# Minibinder substitutions against an actinomycete GAF domain-containing protein

The target was a GAF domain-containing protein from Actinomycetes.

Target sequence: MRLSEVEERVRRDVGVRLFTVLAWLPGRRVLHRAHSSHPEQYPVGGEKSVEVAADWLERCIVAREPYFGPDEASVREVFADHRLIAELGCGSVINVPVVGDSGALGVLNLLDAPGAYRRSQVPRVQELAVLAAPALGELVQRIDRPEEEPTP

Starting minibinder sequence: RRRRGRIDLSTFPPEHLRVIRELQPELARALRERLGAVGHPETAERIIGVLTAPDYSQRELDRLLAATADDLDAPFWVTMNRFQAAVGEAARAQ

Backbone model:
């Protein structure tokens, strides 16, 4: 399913104000923003190294554990850009991994107003994350190449 | 809290530092101008100094952003997000 259609389903079934999808590129060791509901503030193609995401990568990518943050303090704990998130009217978060056949492909990030999410919604978001796997898998295959160094 | 004040250092992987320092140094000049225009000229110089130092210091960038976190407003992060996207696009084009 296209990532824009996943956003529409998330908005319909769960609700979301700020929706982003991050692709995990293991060959390049980065998280790549594959989709954004707010392209002016969160452009597609922004990339982050794994160092800051080490604990988050461990939780979402390796352990495949969701994150649920009910309030602004929870958002500040995870996101350095929490003042931009708050400016967009957001103060609660659900992060869920997108899993493919060969392992984790990325993460859905759902943000909405403080108190907008309940932990009981996480299983539904996990179901919707499955729909993102084909588009993310294709993207990872296309853009995840080790720089200039062939592997044995 | 096991991991907070480190997030911003991880925004610049090695291939992005190469773009910033060597391949397209005009991106850092644009960052300086844009951050200055939205009220962050001193922070801009400090960030650029860290990113272009001969020995990139992950701890120094984290310390800088943590020390100024209360001043880093929405226009700052919009500018940084756009910079990261431009650098990422340039890195991918290589």

All structures here were modeled, and the effects on binding are estimates drawn from them that no experiment has tested.

## The binder's N-terminal region and helix 4

Round 1 made Arg18Ile in the binder's helix 1, and it was predicted to weaken binding. Neither side chain held a consistent contact with the target, yet the binder moved. Its Pro13 left target Val30, Lys48 and Ser49, while its Arg6, Ile7 and Asp8 settled against target Phe79, Val78 and Lys48, respectively. The effect was presumably indirect, and the starting design remained the parent, the leading design on which the next substitution was made.

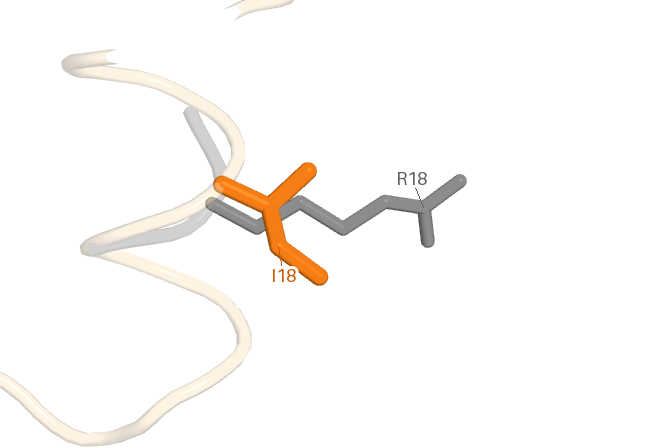
Arg18Ile, with the old binder superposed on the new pose and the old side chain gray, the new one orange and no target residue (blue in these close-ups) near enough to appear. The close-ups each come from a single predicted structure, whose polar contacts are dashed; only those that persist from model to model count as bonds in the text.

In round 2, Asn81Thr in helix 4 was predicted to weaken binding severely. The binder's Asn81 had hydrogen-bonded to the backbone of target Gln41 and rested against Tyr42, whereas the variant could not be placed reliably on the target. Threonine is also polar, but it is shorter and branches at the beta carbon, so its hydroxyl probably could not reach where the amide had.

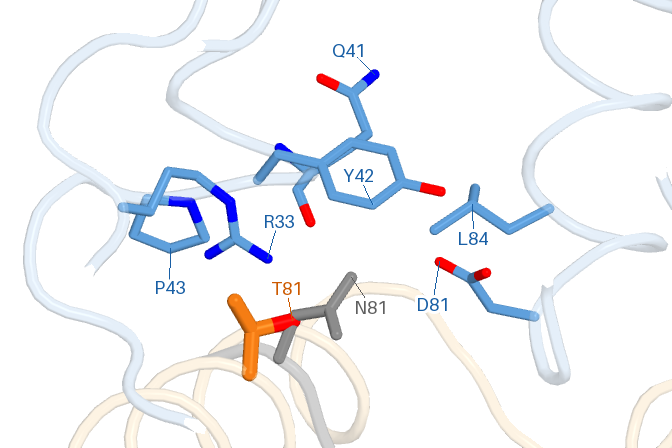
Asn81Thr superposed on the parent's pose, among target Arg33, Gln41, Tyr42, Pro43, Asp81 and Leu84.

Round 3 tried Arg4Asn in the N-terminal loop, with a large predicted weakening of binding. The binder's Arg4 had no stable partner on the target, yet the variant lacked a dependable binding mode. Losing a positive charge could matter against an acidic target, but the contacts offered no explanation.

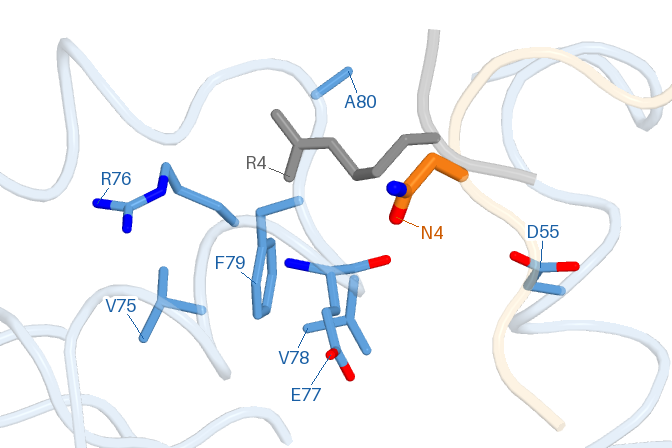
Arg4Asn near target Asp55 and the stretch from Val75 to Ala80.

Arg82Asp/Gly88Ser, both in helix 4, came in round 4 and was predicted to weaken binding greatly. In the parent, Arg82 hydrogen-bonded to the backbone of target Glu40, and Gly88 only grazed target Gly45. The variant's position on the target was uncertain. Aspartate cannot donate arginine's hydrogen bond and would bring negative charge toward a glutamate, which made it a plausible cause, although the two substitutions were not separated.

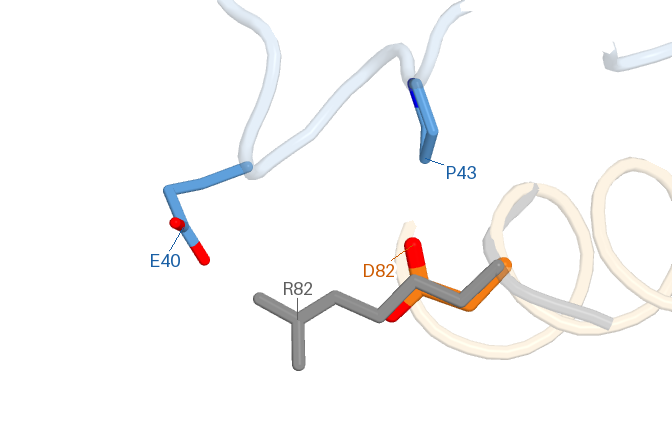
Arg82Asp superposed on the parent's pose, beside target Glu40 and Pro43.

Round 5 brought Thr11Ser in the N-terminal loop, which was predicted to strengthen binding. The binder's Thr11 had only brushed target Glu47, Lys48 and Ser49, whereas serine sat against Ser49. Binder Pro13 gave up its own contact with Ser49, and Asp8 gained one with target Ala80. Removing the methyl group may have let the loop lie more comfortably along this polar strand. This variant became the parent.

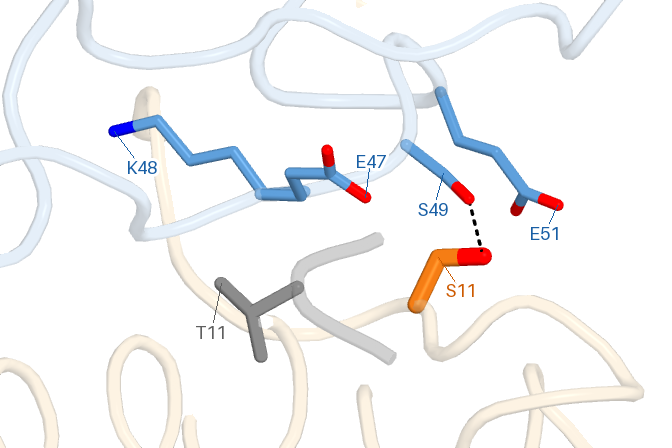
Thr11Ser beside target Glu47, Lys48, Ser49 and Glu51.

## Helix 1, the loops and the target's 40s stretch

Arg29Ala, in round 6, left predicted binding essentially unchanged. This helix 1 position had no persistent target contact with either side chain, so the long, charged arginine apparently contributed little. The parent was kept.

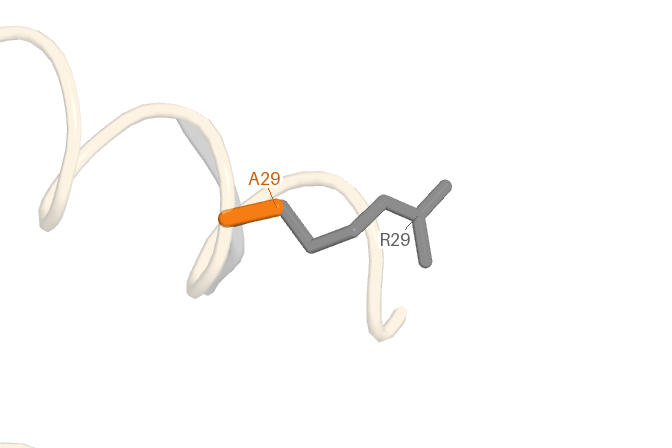
Arg29Ala, with no target residue close enough to be shown.

In round 7, Tyr56Leu was predicted to weaken binding sharply. The binder's Tyr56, in the loop before helix 3, had not engaged the target consistently, but with leucine there no reliable complex emerged. The aromatic ring may have supported the binder's own fold, though the interface contacts could not account for the loss.

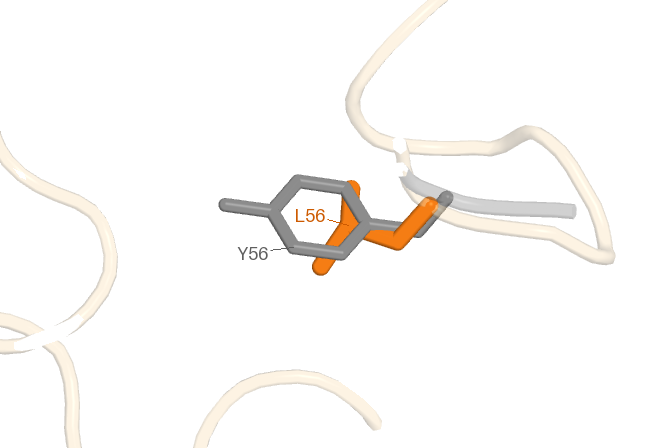
Tyr56Leu superposed on the parent's pose, with no target residue within drawing distance.

Round 8 made Asn81Asp, and predicted binding weakened drastically. In place of the hydrogen bond to the target's Gln41 backbone and the contact with Tyr42, there was no well-defined arrangement at all. Aspartate has nearly the shape of asparagine but exchanges the amide NH2 for a charged oxygen. This suggested that the binder's Asn81 acted as a donor to a backbone carbonyl, and a negative charge near the target's own Asp81 may have added to the cost.

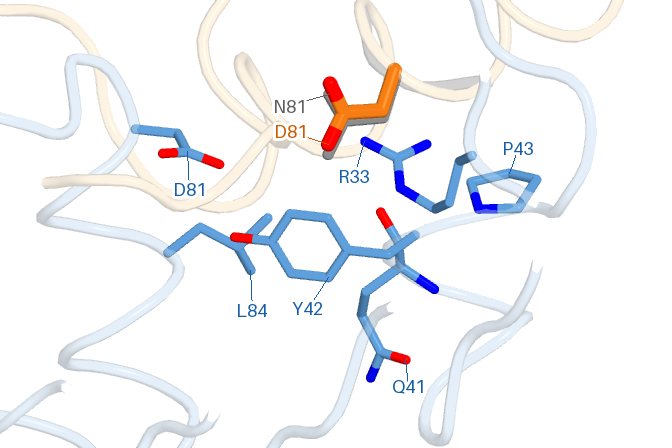
Asn81Asp superposed on the parent's pose, surrounded by target Arg33, Gln41, Tyr42, Pro43, Asp81 and Leu84.

For Arg6His/Gln58Arg in round 9, the prediction was no real change in binding. In the N-terminal loop, Arg6 had lain against target Ala80, while His6 lay against target Val78 and Phe79 and made a backbone-to-backbone hydrogen bond with that valine. In helix 3, Gln58 had lacked a regular partner, and Arg58 just reached target Glu51. Binder Arg4 lost the contact it had in this parent with target Asp55. Gains and losses may have canceled, and neither substitution was retained.

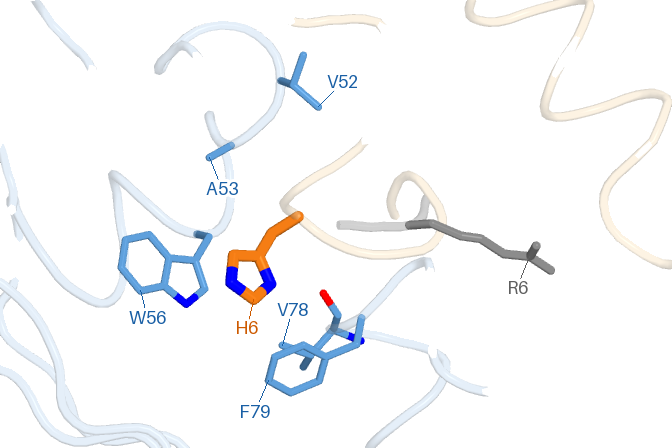
Arg6His, with the old binder superposed on the new pose, near target Val52, Ala53, Trp56, Val78 and Phe79.

Round 10 combined Arg4Tyr/Arg92Glu, which was predicted to weaken binding substantially. Besides the contact between Arg4 and target Asp55, the parent had Arg92, at the end of helix 4, hydrogen-bonded to the target's Gly45 backbone and salt-bridged to Glu47. The variant found no trustworthy placement. Glutamate would turn that salt bridge into a repulsion, but replacing Arg4 alone had already proved costly, so either substitution could have been responsible.

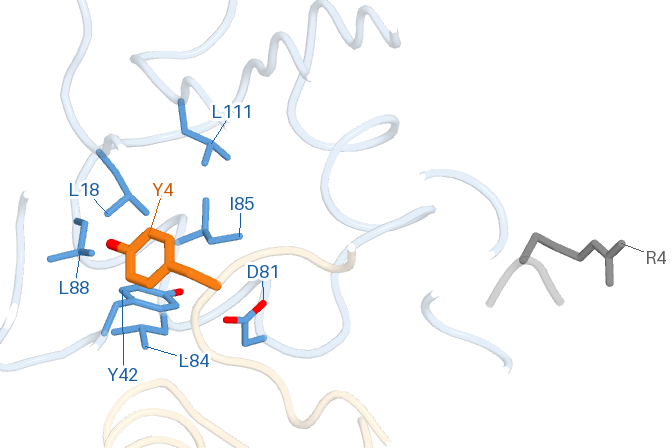
Arg4Tyr superposed on the parent's pose, with target Leu18, Tyr42, Asp81, Leu84, Ile85, Leu88 and Leu111.

## Around the target helix bearing Arg83 and Leu84

Round 11 introduced Ala74Ile near the start of helix 4 and was predicted to weaken binding markedly. Isoleucine touched target Leu84 and Glu87 just as alanine had, but binder Val78, a turn further along, lost its contact with target Gln41. The likely reading was that alanine already filled the available space, and the bulkier, branched side chain wedged helix 4 away from the surface.

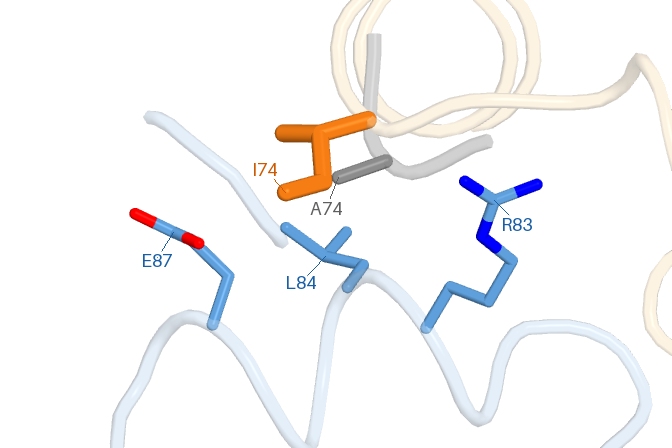
Ala74Ile facing target Arg83, Leu84 and Glu87.

A large weakening of binding was also predicted for Trp77Val in round 12. The indole of this helix 4 residue had spread over target Ala80, Asp81 and Leu84, and with valine the binder could not be positioned with any certainty. Valine is hydrophobic too, but it was probably much too small to cover the same patch.

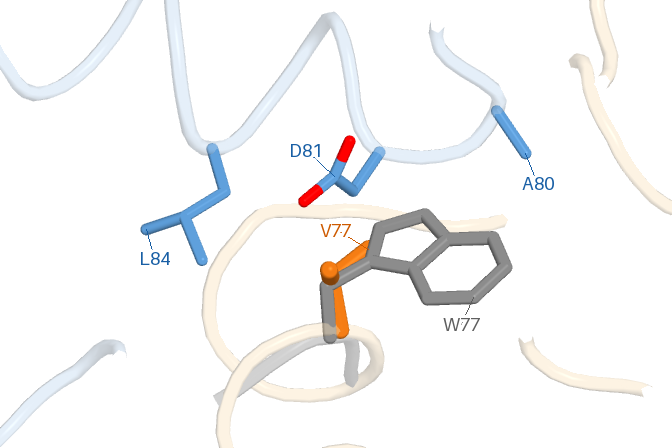
Trp77Val superposed on the parent's pose, against target Ala80, Asp81 and Leu84.

In round 13, Asp70Pro at the end of helix 3 was predicted to strengthen binding. Both residues made a backbone hydrogen bond to target Arg83, an interaction open to proline through its carbonyl. The binder shifted, however, so that its Gln58 hydrogen-bonded to the backbone of target Glu47, and its Asp62 bonded to the Ser49 backbone and leaned on Val52. In exchange, binder Arg4, Ile7 and Asp8 lost their contacts with target Asp55, Phe79 and Ala80, respectively. Proline restricts the backbone and may have set the turn so that helix 3 met the target more closely. It was carried forward with Ser11.

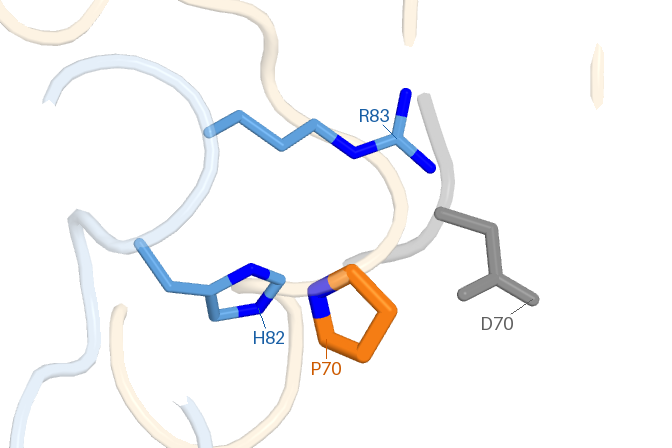
Asp70Pro next to target His82 and Arg83.

## Helices 3 and 4 along the target's Gln41 to Val52

Round 14 paired Ala69Asn/Asn81Phe, and binding was predicted to weaken steeply. The parent's Ala69, in helix 3, lay against target Ala80, and its Asn81 still engaged Gln41 and Tyr42. No credible binding mode remained in the variant. Phenylalanine is bulky and has no side-chain donor, while asparagine may have crowded the alanine-to-alanine contact, and their shares of the loss could not be told apart.

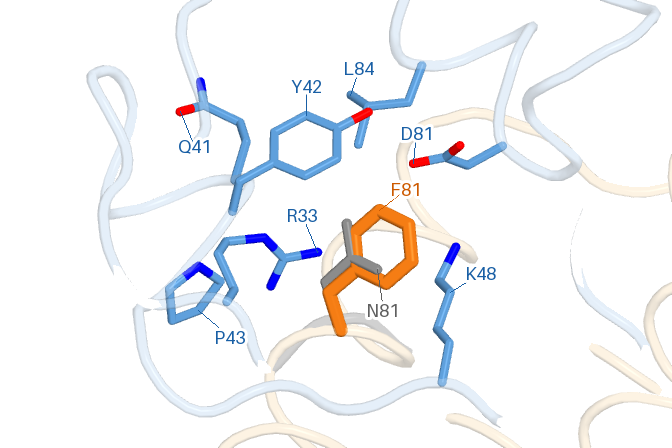
Asn81Phe superposed on the parent's pose, among target Arg33, Gln41, Tyr42, Pro43, Lys48, Asp81 and Leu84.

Asn81Leu alone, in round 15, was predicted to weaken binding heavily. Leucine is close to asparagine in size and might have suited the ring of target Tyr42, but it cannot hydrogen-bond to the Gln41 backbone, and the binder again had no reliable placement. Taken with threonine and aspartate, this implied that the site needed a donor with the right reach.

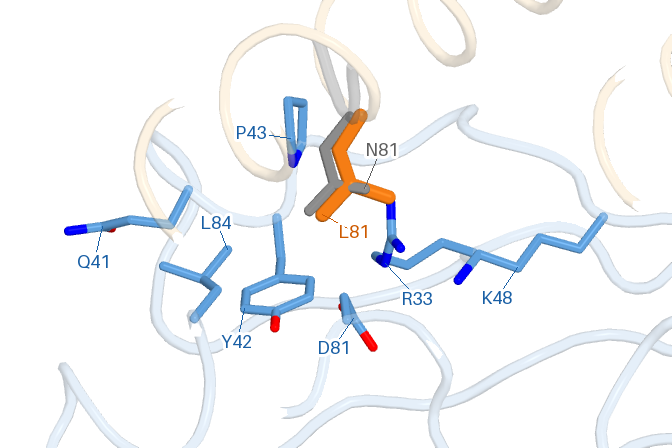
Asn81Leu superposed on the parent's pose, with target Arg33, Gln41, Tyr42, Pro43, Lys48, Asp81 and Leu84 around it.

Round 16 made Ala30Gly/Gly88Asn, which was predicted to strengthen binding. Position 30, in helix 1, had no lasting target contact before or after. In helix 4, where Gly88 had merely skimmed target Gly45, Asn88 hydrogen-bonded to that residue's backbone and lay against Glu47. Binder Ala85 also gained a contact with Gly45. A target glycine leaves its backbone accessible to an amide, so Asn88 seemed the likelier contributor, though it was never tested alone. Both substitutions entered the parent.

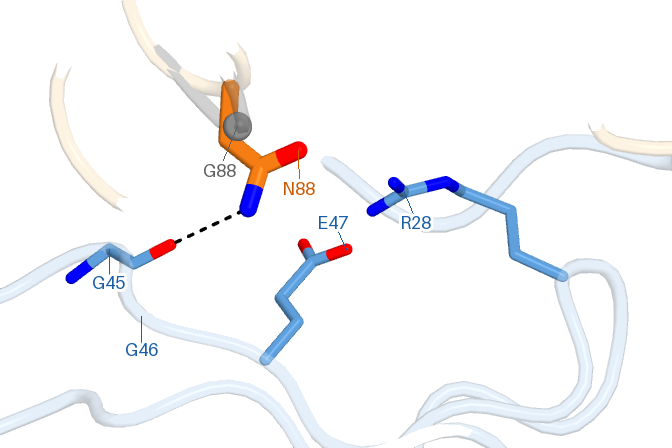
Gly88Asn near target Arg28, Gly45, Gly46 and Glu47.

With Asn81Asp/Arg82Asn in round 17, binding was predicted to weaken profoundly. In this parent Arg82 made only glancing contact with target Glu40 and Pro43, while Asn81 kept its bond to Gln41 and its contact with Tyr42. The variant's location on the target was poorly defined. Asn81Asp had done as much by itself in an earlier parent, so the result said little about Arg82Asn.

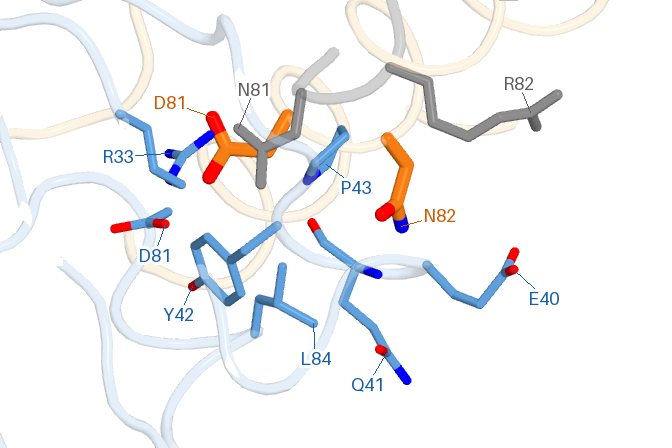
Asn81Asp/Arg82Asn superposed on the parent's pose, with target Arg33, Glu40, Gln41, Tyr42, Pro43, Asp81 and Leu84.

Round 18 tried Arg63Ile in helix 3, and it was predicted to weaken binding. Isoleucine made fuller contact with target Val52 than arginine had, but in helix 4 Asn81 lost target Tyr42 and Ala85 lost Gly45. The local hydrophobic gain apparently came at the expense of how helix 4 was seated, and the substitution was dropped.

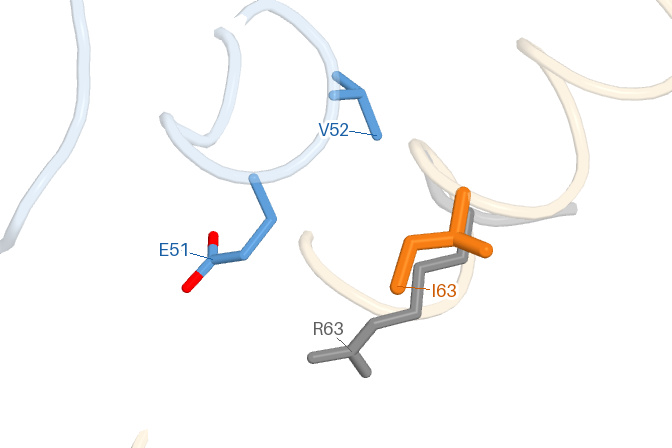
Arg63Ile beside target Glu51 and Val52.

## The interface as a whole

The best design came from round 16 and carried Thr11Ser/Ala30Gly/Asp70Pro/Gly88Asn. It was predicted to bind much more strongly than the starting design, and its interface was modeled with confidence.

Final sequence: RRRRGRIDLSSFPPEHLRVIRELQPELARGLRERLGAVGHPETAERIIGVLTAPDYSQRELDRLLAATAPDLDAPFWVTMNRFQAAVNEAARAQ

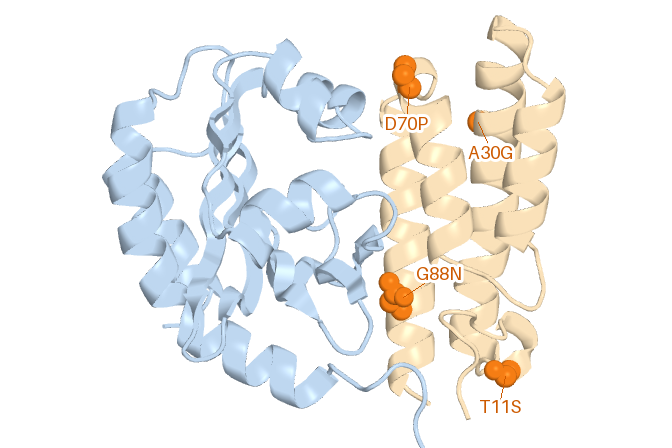
The whole final complex, with the target pale blue, the binder pale orange and the side chains that differ from the start as orange spheres.

The predictions favored a binder anchored by one face of helix 4. That meant a small side chain at position 74 against target Leu84 and Glu87, and a broad aromatic at 77 over target Ala80, Asp81 and Leu84. Further along, they favored neutral amides bonding to the target backbone, Asn81 at Gln41 and probably Asn88 at Gly45. Binder Val78 and Ala85 filled in around them, though neither was varied.

Helix 3 supplied a second contact surface. Proline was preferred to aspartate at position 70, and the backbone there and at binder Leu72 bonded to target Arg83. The polar Gln58, Arg59 and Asp62 met target Glu47, Glu51 and Ser49, respectively. In the N-terminal loop, serine was favored over threonine at position 11, and Arg1 and Arg2 reached the target's acidic tail at Glu148 and Glu149.

The models argued against replacing the binder's Asn81, enlarging Ala74, shrinking Trp77 or putting isoleucine at 63, and, more tentatively, against acidic residues at 82 and 92. They also favored keeping Arg4, Arg18 and Tyr56, whose replacement weakened predicted binding even when they had no consistent contact with the target.